Interviewer: The target is a membrane lipoprotein lipid attachment site-containing protein from Serratia.

Target sequence: MRKIILAIVATAIFSGCTTGQLENQKPIFSSHSNKSPEKYTKCLAPKWQDINSTASVIETENGFRITTQGLGALSMATIEPDGAGGSNVNVYAVSRGFNNLWERDAKGCL

Starting nanobody, numbered sequentially: QVQLQESGGGLVQPGGSLRLSCAASGTPVSANIMGWYRQAPGKERELVASIYRSGRTNYAESVEGRFTISRDNVKNTLYLQMNSLKPEDTAMYYCRDEVLGSWGQGTQVTVSS

Here is the predicted structure of the unmutated complex.
Amino acid sequence: MRKIILAIVATAIFSGCTTGQLENQKPIFSSHSNKSPEKYTKCLAPKWQDINSTASVIETENGFRITTQGLGALSMATIEPDGAGGSNVNVYAVSRGFNNLWERDAKGCL
Amino acid sequence: QVQLQESGGGLVQPGGSLRLSCAASGTPVSANIMGWYRQAPGKERELVASIYRSGRTNYAESVEGRFTISRDNVKNTLYLQMNSLKPEDTAMYYCRDEVLGSWGQGTQVTVSS
């Protein structure tokens, strides 16, 4: 009952995840922006770098990714074209934390 | 590996001041956003102040103008200067590395006449 379900959820957020494993989890934030993927990424990347020095941007076939690293992947944003000049934004993180650092900046760049 | 140790708490009268310190080892205090939190009896732990890598700061409304977060990168220490203390500031105060999720053991601040 309670013990089994809660234990599975706890282990799913265990540290040491790869960016691929993070992407397979539910995003902690999903939204749309009217900014192009380049414009959105230029807003978010410096803000995440102010949180953690490992923040880096990777251009992909489908847009952009921003990742941060610690004992493994800590957070990742995917910023992909919506087909109409804007962006679909997804944020993943090992932990939301007490003040929602990763998603707070992502929301601020919409 | 990352260790945080708070100090500087104590008993103080309303209107008084205290400076809390958080000595860090295993990581520089400038590597990640750092925060001070507090937890009053029967309440949830709440964010009091944050300092970003750039030195940009953020404060809870209840303490803005009275509290100042700072750091000394040479001593590898985070500070919280608390002025104009009120009884509602009574709590256990914790420092935190917001990225790594590390906490200190806490230091008690009691504001009472």
């Amino acid at each position: 009952m309670r013990k089994i379900i809660l234990a599975i959820v706890a282990t799913a957020i265990f540290s040491g995840c790869t960016t691929g494993q993070l992407e397979n989890q539910k995003p902690i934030f999903s939204s749309h922006s009217n900014k192009s993927p380049e414009k959105y990424t230029k807003c978010l990347a410096p803000k995440w770098q102010d949180i953690n020095s490992t923040a880096s941007v990777i251009e992909t076939e489908n847009g952009f990714r921003i990742t941060t690293q610690g004992l493994g992947a800590l957070s990742m944003a995917t910023i992909e074209p919506d087909g109409a000049g804007g962006s679909n934004v997804n944020v993943y993180a090992v932990s939301r934390g007490f003040n929602n650092l990763w998603e707070r900046d992502a929301k601020g760049c919409l | 590996q990352v260790q945080l140790q708070e100090s500087g708490g104590g008993l103080v009268q309303p209107g008084g001041s205290l400076r809390l310190s958080c000595a860090a080892s295993g990581t520089p205090v400038s590597a990640n956003i750092m925060g001070w939190y507090r937890q009053a009896p029967g309440k949830e732990r709440e964010l009091v102040a944050s300092i970003y890598r750039s030195g940009r700061t953020n404060y809870a409304e209840s303490v803005e103008g009275r509290f100042t977060i700072s750091r000394d990168n040479v001593k590898n220490t985070l500070y919280l200067q608390m002025n104009s203390l009120k009884p509602e500031d009574t709590a256990m105060y914790y420092c935190r590395d917001e990225v790594l999720g590390s906490w200190g053991q806490g230091t008690q601040v009691t504001v009472s006449s």

Designer: All structures and binding outcomes here are computed predictions, not measurements.

Interviewer: The first mutant combines I33W, S54D and R96I, one in each CDR. How does it fare?

Designer: It underperforms badly in silico, with no reliable pose. The binder's I33 originally rests against target I51 and L101, while S54 hydrogen-bonds to target D50. Tryptophan may crowd the first site, and aspartate may repel D50, but neither is tested alone.

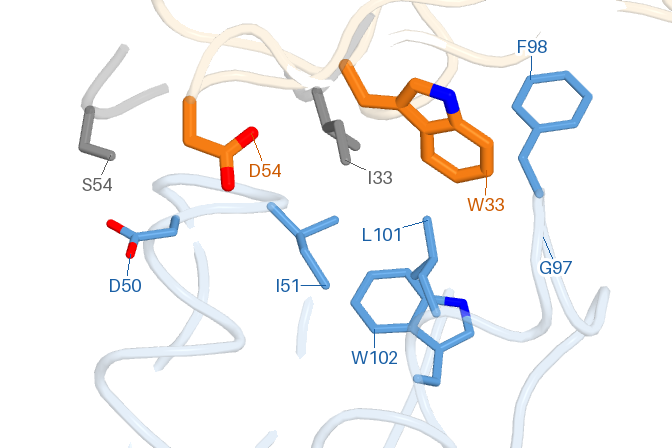
I33W and S54D near target D50, I51 and L101, with old side chains gray, new ones orange and target residues blue. The close-ups each come from a single predicted structure, whose polar contacts are dashed; the text follows the consensus of the predictions, so the two can differ.

Interviewer: What about S50T and Y52H in CDR2, with V99I in CDR3?

Designer: That underperforms the starting design in silico. The binder's Y52 lies against target D50 and I51, and V99 against I51 and N52, while S50 has no consistent partner. The mutant's placement is too uncertain to show what replaces those contacts.

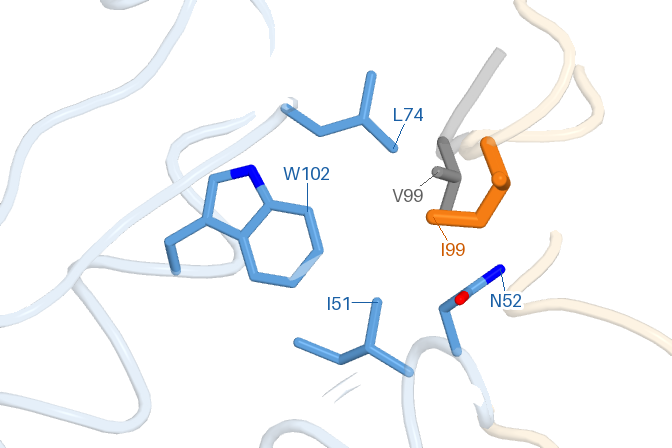
V99I beside target I51, N52, L74 and W102.

Interviewer: And Y52W, S54G and R96W?

Designer: It underperforms by a wide margin in silico, again without a dependable pose. Glycine removes the hydroxyl that bonds to target D50, and two tryptophans add bulk, so the cause is unclear.

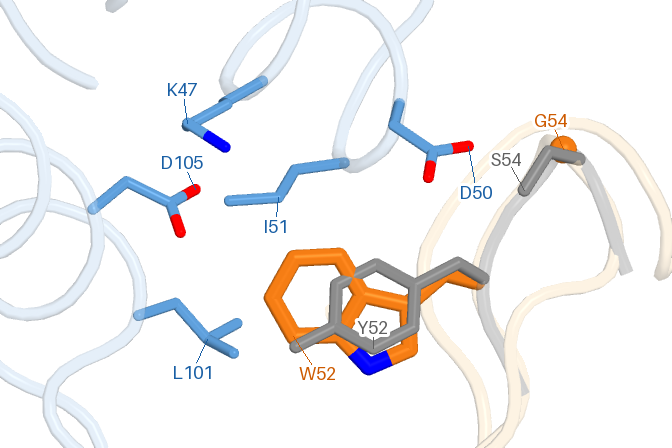
Y52W and S54G, overlaid on the earlier pose, near target D50, I51 and L101.

Interviewer: Next, R53A in CDR2 with E98M in CDR3?

Designer: This outperforms the start in silico and becomes the incumbent. Arginine spans target Q49 through S53, whereas alanine touches only D50 and S53, keeping a main-chain bond to D50. Methionine loses glutamate's hydrogen bond to target N99. The binder shifts, and its A31 gains a main-chain bond with target S53. That pairing may outweigh the losses, though neither replacement earns credit alone.

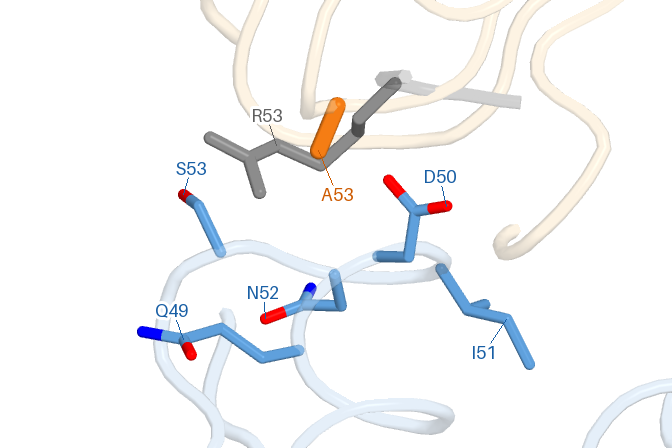
R53A beside target Q49 through S53.

Interviewer: What does A31Q do in CDR1?

Designer: It outperforms the incumbent in silico and is kept. The main-chain bond to target S53 stays, and the longer side chain reaches target T54, which plausibly explains the gain.

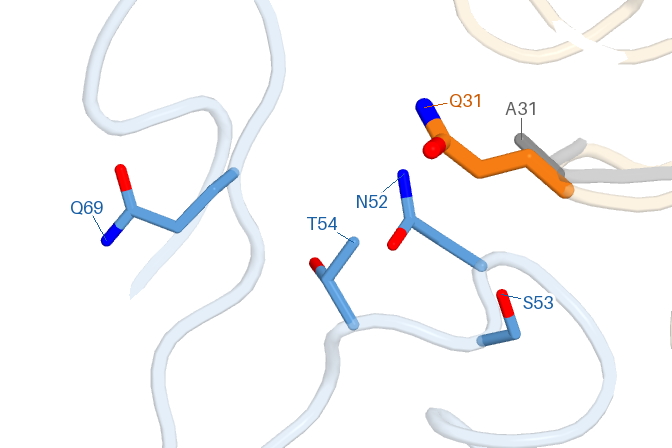
A31Q near target S53 and T54.

Interviewer: How about N32R with R96K?

Designer: In silico, the pair underperforms heavily. The binder's N32 hydrogen-bonds to target N52, which arginine merely grazes. Lysine also loses R96's contact with target F98. Both sites may need a particular side-chain shape, beyond simple polarity.

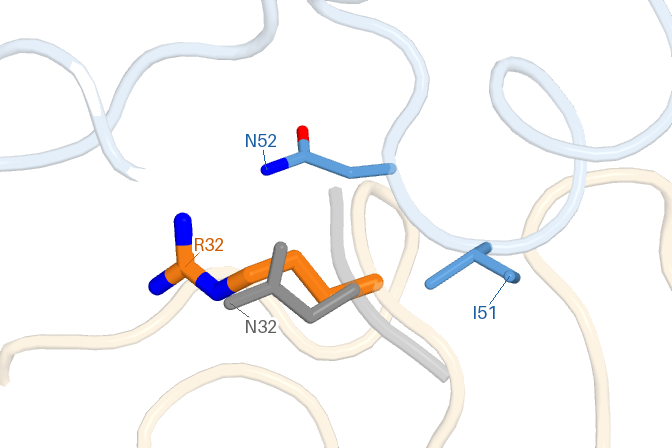
N32R beside target I51 and N52.

Interviewer: And I33A alone?

Designer: It underperforms in silico. Alanine retains both the main-chain bond and the packing with target I51. Some contacts form with target F98 and L101, but the binder's L100 leaves target L74. That loss, or the smaller greasy side chain, may be the cost in this background.

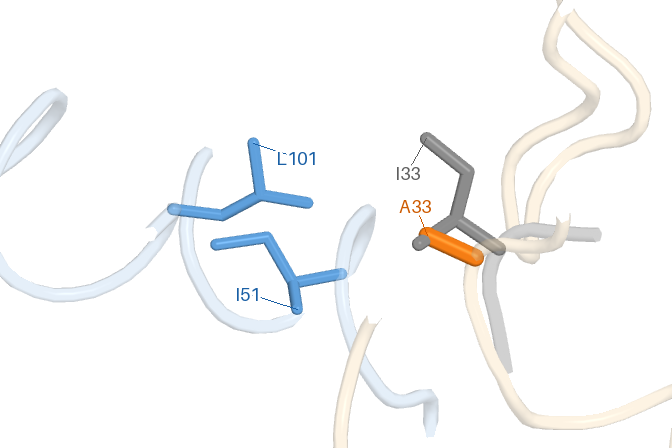
I33A beside target I51 and L101.

Interviewer: Suppose I33A comes with M98E and L100Y in CDR3?

Designer: Together they outperform the incumbent in silico, and all three carry forward. Alanine still holds target I51, the restored glutamate rests on target L101, and tyrosine takes over leucine's contact with target L74. The pose moves, letting the binder's framework Y37 hydrogen-bond to target N99, and R96 to the backbone of target F98 and N99. Since I33A loses alone, the benefit seems to depend on one or both companions.

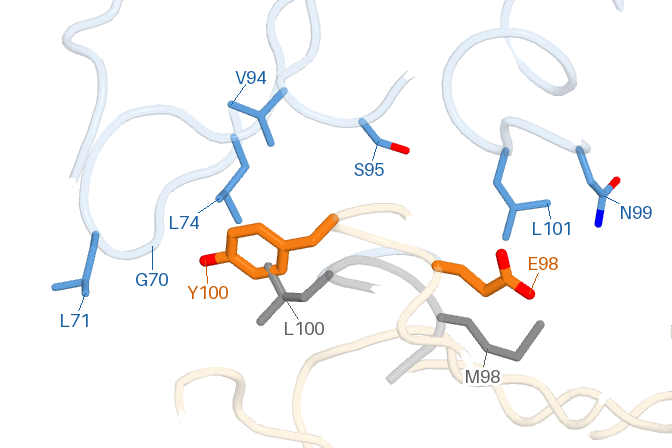
L100Y and M98E near target L74, N99 and L101.

Interviewer: What happens with Y52H by itself?

Designer: The mutant underperforms in silico. Both rings lie against target D50, so the contacts offer no clear explanation. Tyrosine's larger ring may simply cover the site better.

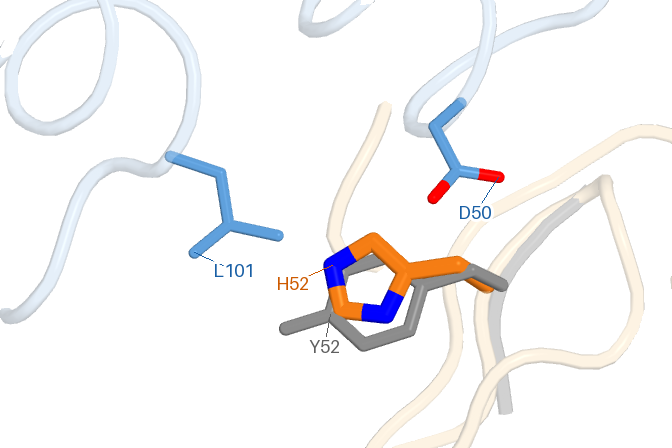
Y52H near target D50 and L101.

Interviewer: Then A53R with E98D?

Designer: That underperforms sharply in silico. Arginine regains its broad contacts from target Q49 to S53, and aspartate still touches target L101. However, the binder's Q31 loses its main-chain bond to target S53, and V99 loses target W102. Extra contacts at one position apparently cannot repay losses elsewhere.

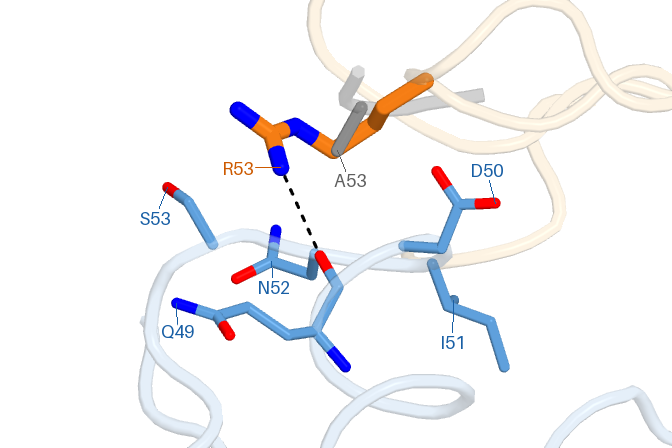
A53R beside target Q49 through S53.

Interviewer: And A53Q with V99L?

Designer: In silico it underperforms the incumbent by far. Glutamine keeps the main-chain bond to target D50 but loses alanine's packing. Leucine gives up valine's contact with target I51 and its backbone bond to target W102. The binder shifts, breaking hydrogen bonds from Q31, Y37 and R96, perhaps because the longer side chains fit poorly.

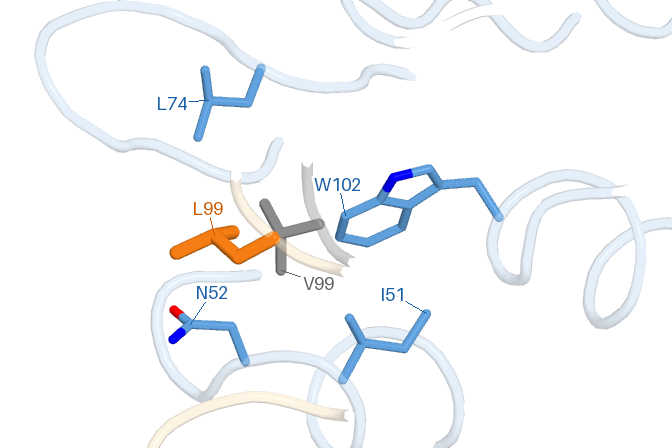
V99L among target I51, N52, L74 and W102.

Interviewer: What of S54N, R96K and E98K together?

Designer: They underperform severely in silico. Asparagine only brushes target D50, where serine makes two hydrogen bonds. K96, lacking arginine's branched set of donors, loses target F98 and N99, as does the binder's Y37. K98 still touches target L101. Two separate patches weaken at once, probably compounding the damage.

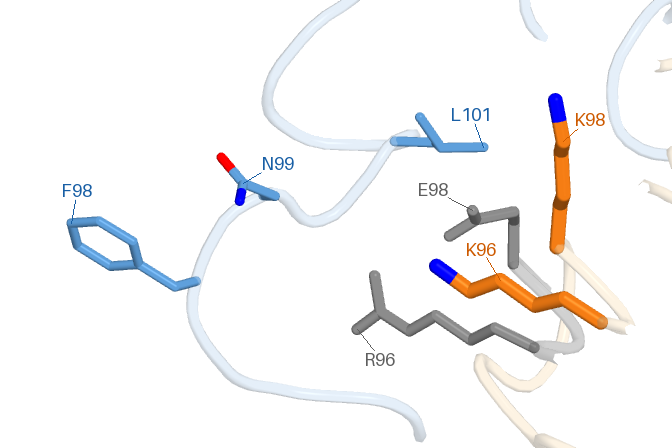
E98K and R96K near target F98, N99 and L101.

Interviewer: How do A53Y and R56K, both in CDR2, compare?

Designer: They roughly tie in silico, so the incumbent stays. Tyrosine keeps alanine's contacts and adds a backbone bond to target D50, while lysine loses arginine's salt bridge to D50. The effects may cancel, or both may be small. Either way, binder position 53 can accommodate a large residue.

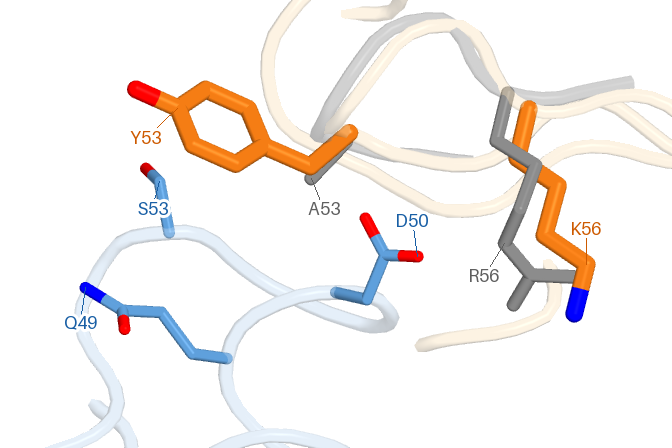
A53Y and R56K near target Q49, D50 and S53.

Interviewer: And S54N alone?

Designer: This one underperforms in silico. Asparagine's side chain still bonds to target D50, but the bond from the binder's backbone disappears. Compact serine probably lets both donors reach the aspartate together.

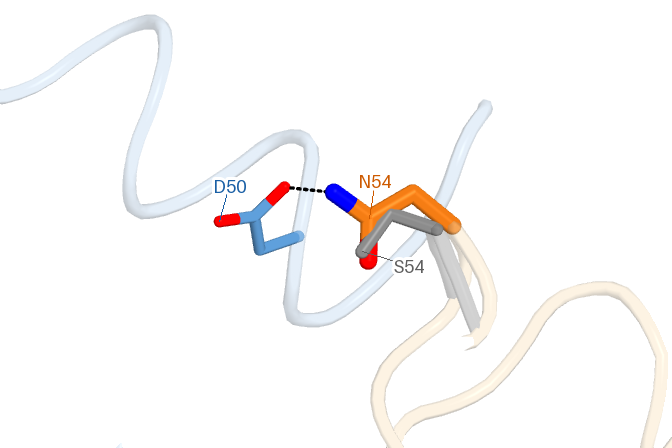
S54N beside target D50.

Interviewer: What about A33S in CDR1?

Designer: It underperforms dramatically in silico, although the main-chain bond and packing with target I51 persist. The contacts leave this unexplained, but burying a hydroxyl against that greasy residue could be costly.

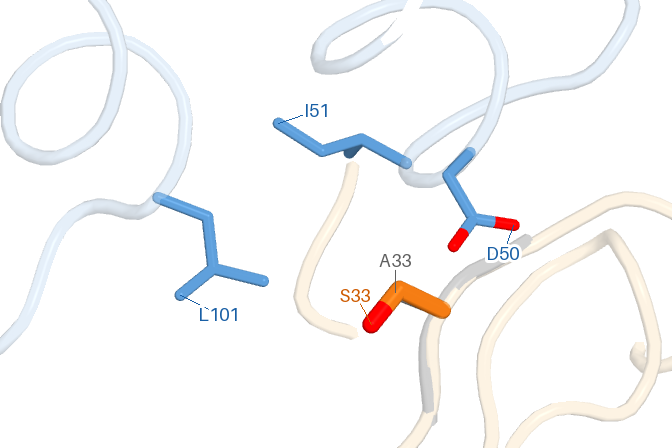
A33S near target D50, I51 and L101.

Interviewer: Now N32I, Y52R and A53Y?

Designer: The trio underperforms in silico. Arginine stays against target D50, adding a salt bridge to target D105 and a bond to the backbone of target K47. Tyrosine preserves alanine's contacts. But isoleucine cannot make N32's side-chain bond to target N52, the binder's Q31 loses target S53, and R96 nears the like-charged target R104. These costs seem to outweigh the new bridge.

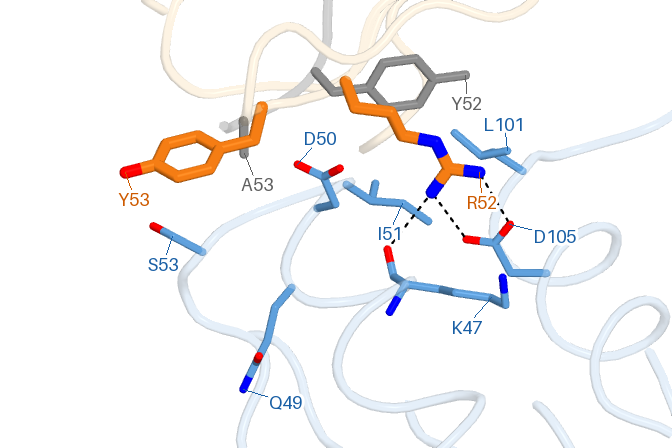
A53Y and Y52R near target K47, D50, S53 and D105.

Interviewer: And S54P with Y100F?

Designer: That mutant underperforms greatly in silico. Proline has neither a backbone NH nor a hydroxyl, so both bonds to target D50 vanish. Phenylalanine still meets target L74, while the binder's Y37 and R96 lose their bonds to target N99. Proline is the likelier culprit, though it is not isolated.

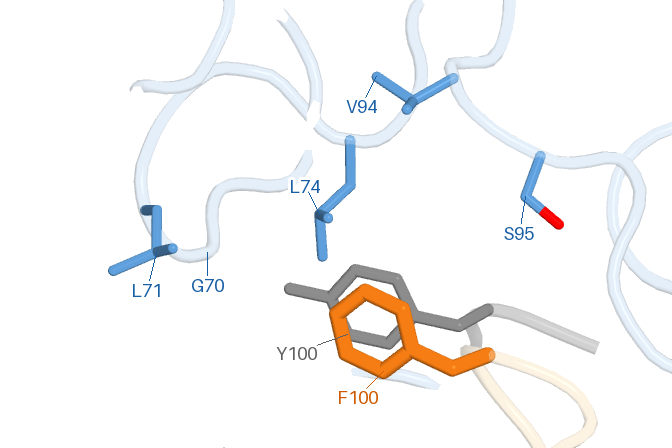
Y100F near target L71, L74 and V94.

Interviewer: Which design comes out best?

Designer: The incumbent carrying A31Q, I33A, R53A and L100Y, with E98 restored. It far outperforms the start in silico, with a confidently modelled interface.

Its sequence: QVQLQESGGGLVQPGGSLRLSCAASGTPVSQNAMGWYRQAPGKERELVASIYASGRTNYAESVEGRFTISRDNVKNTLYLQMNSLKPEDTAMYYCRDEVYGSWGQGTQVTVSS

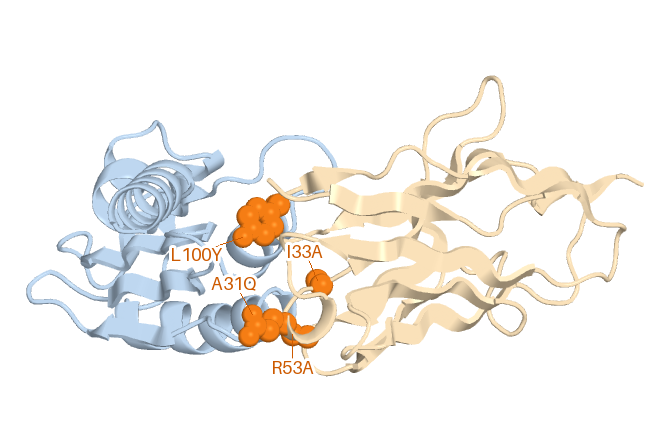
The final complex, with the target pale blue, the binder pale orange and side chains that differ from the start as orange spheres.

Interviewer: What does this target want from a binder?

Designer: The predictions favor main-chain pairing with target D50, I51 and S53, supplied by binder positions 53, 33 and 31. They favor glutamine at 31, and a nonpolar residue at 33, with alanine succeeding alongside E98 and Y100. Alanine suffices at 53. Around target D50, the binder does best with serine's two donors at 54 and tyrosine's ring at 52, while the R56 salt bridge may be dispensable.

With less direct evidence, they also favor the binder's N32 bonding to target N52, Y37 and R96 holding target F98 and N99, and E98 resting on target L101. Compact V99 fits among target I51, L74 and W102, with aromatic Y100 against L74.

They disfavor serine at binder position 33, histidine at 52, losing the backbone bond at 54, and combinations that displace R96 or gain local contacts at the expense of the main-chain pairing.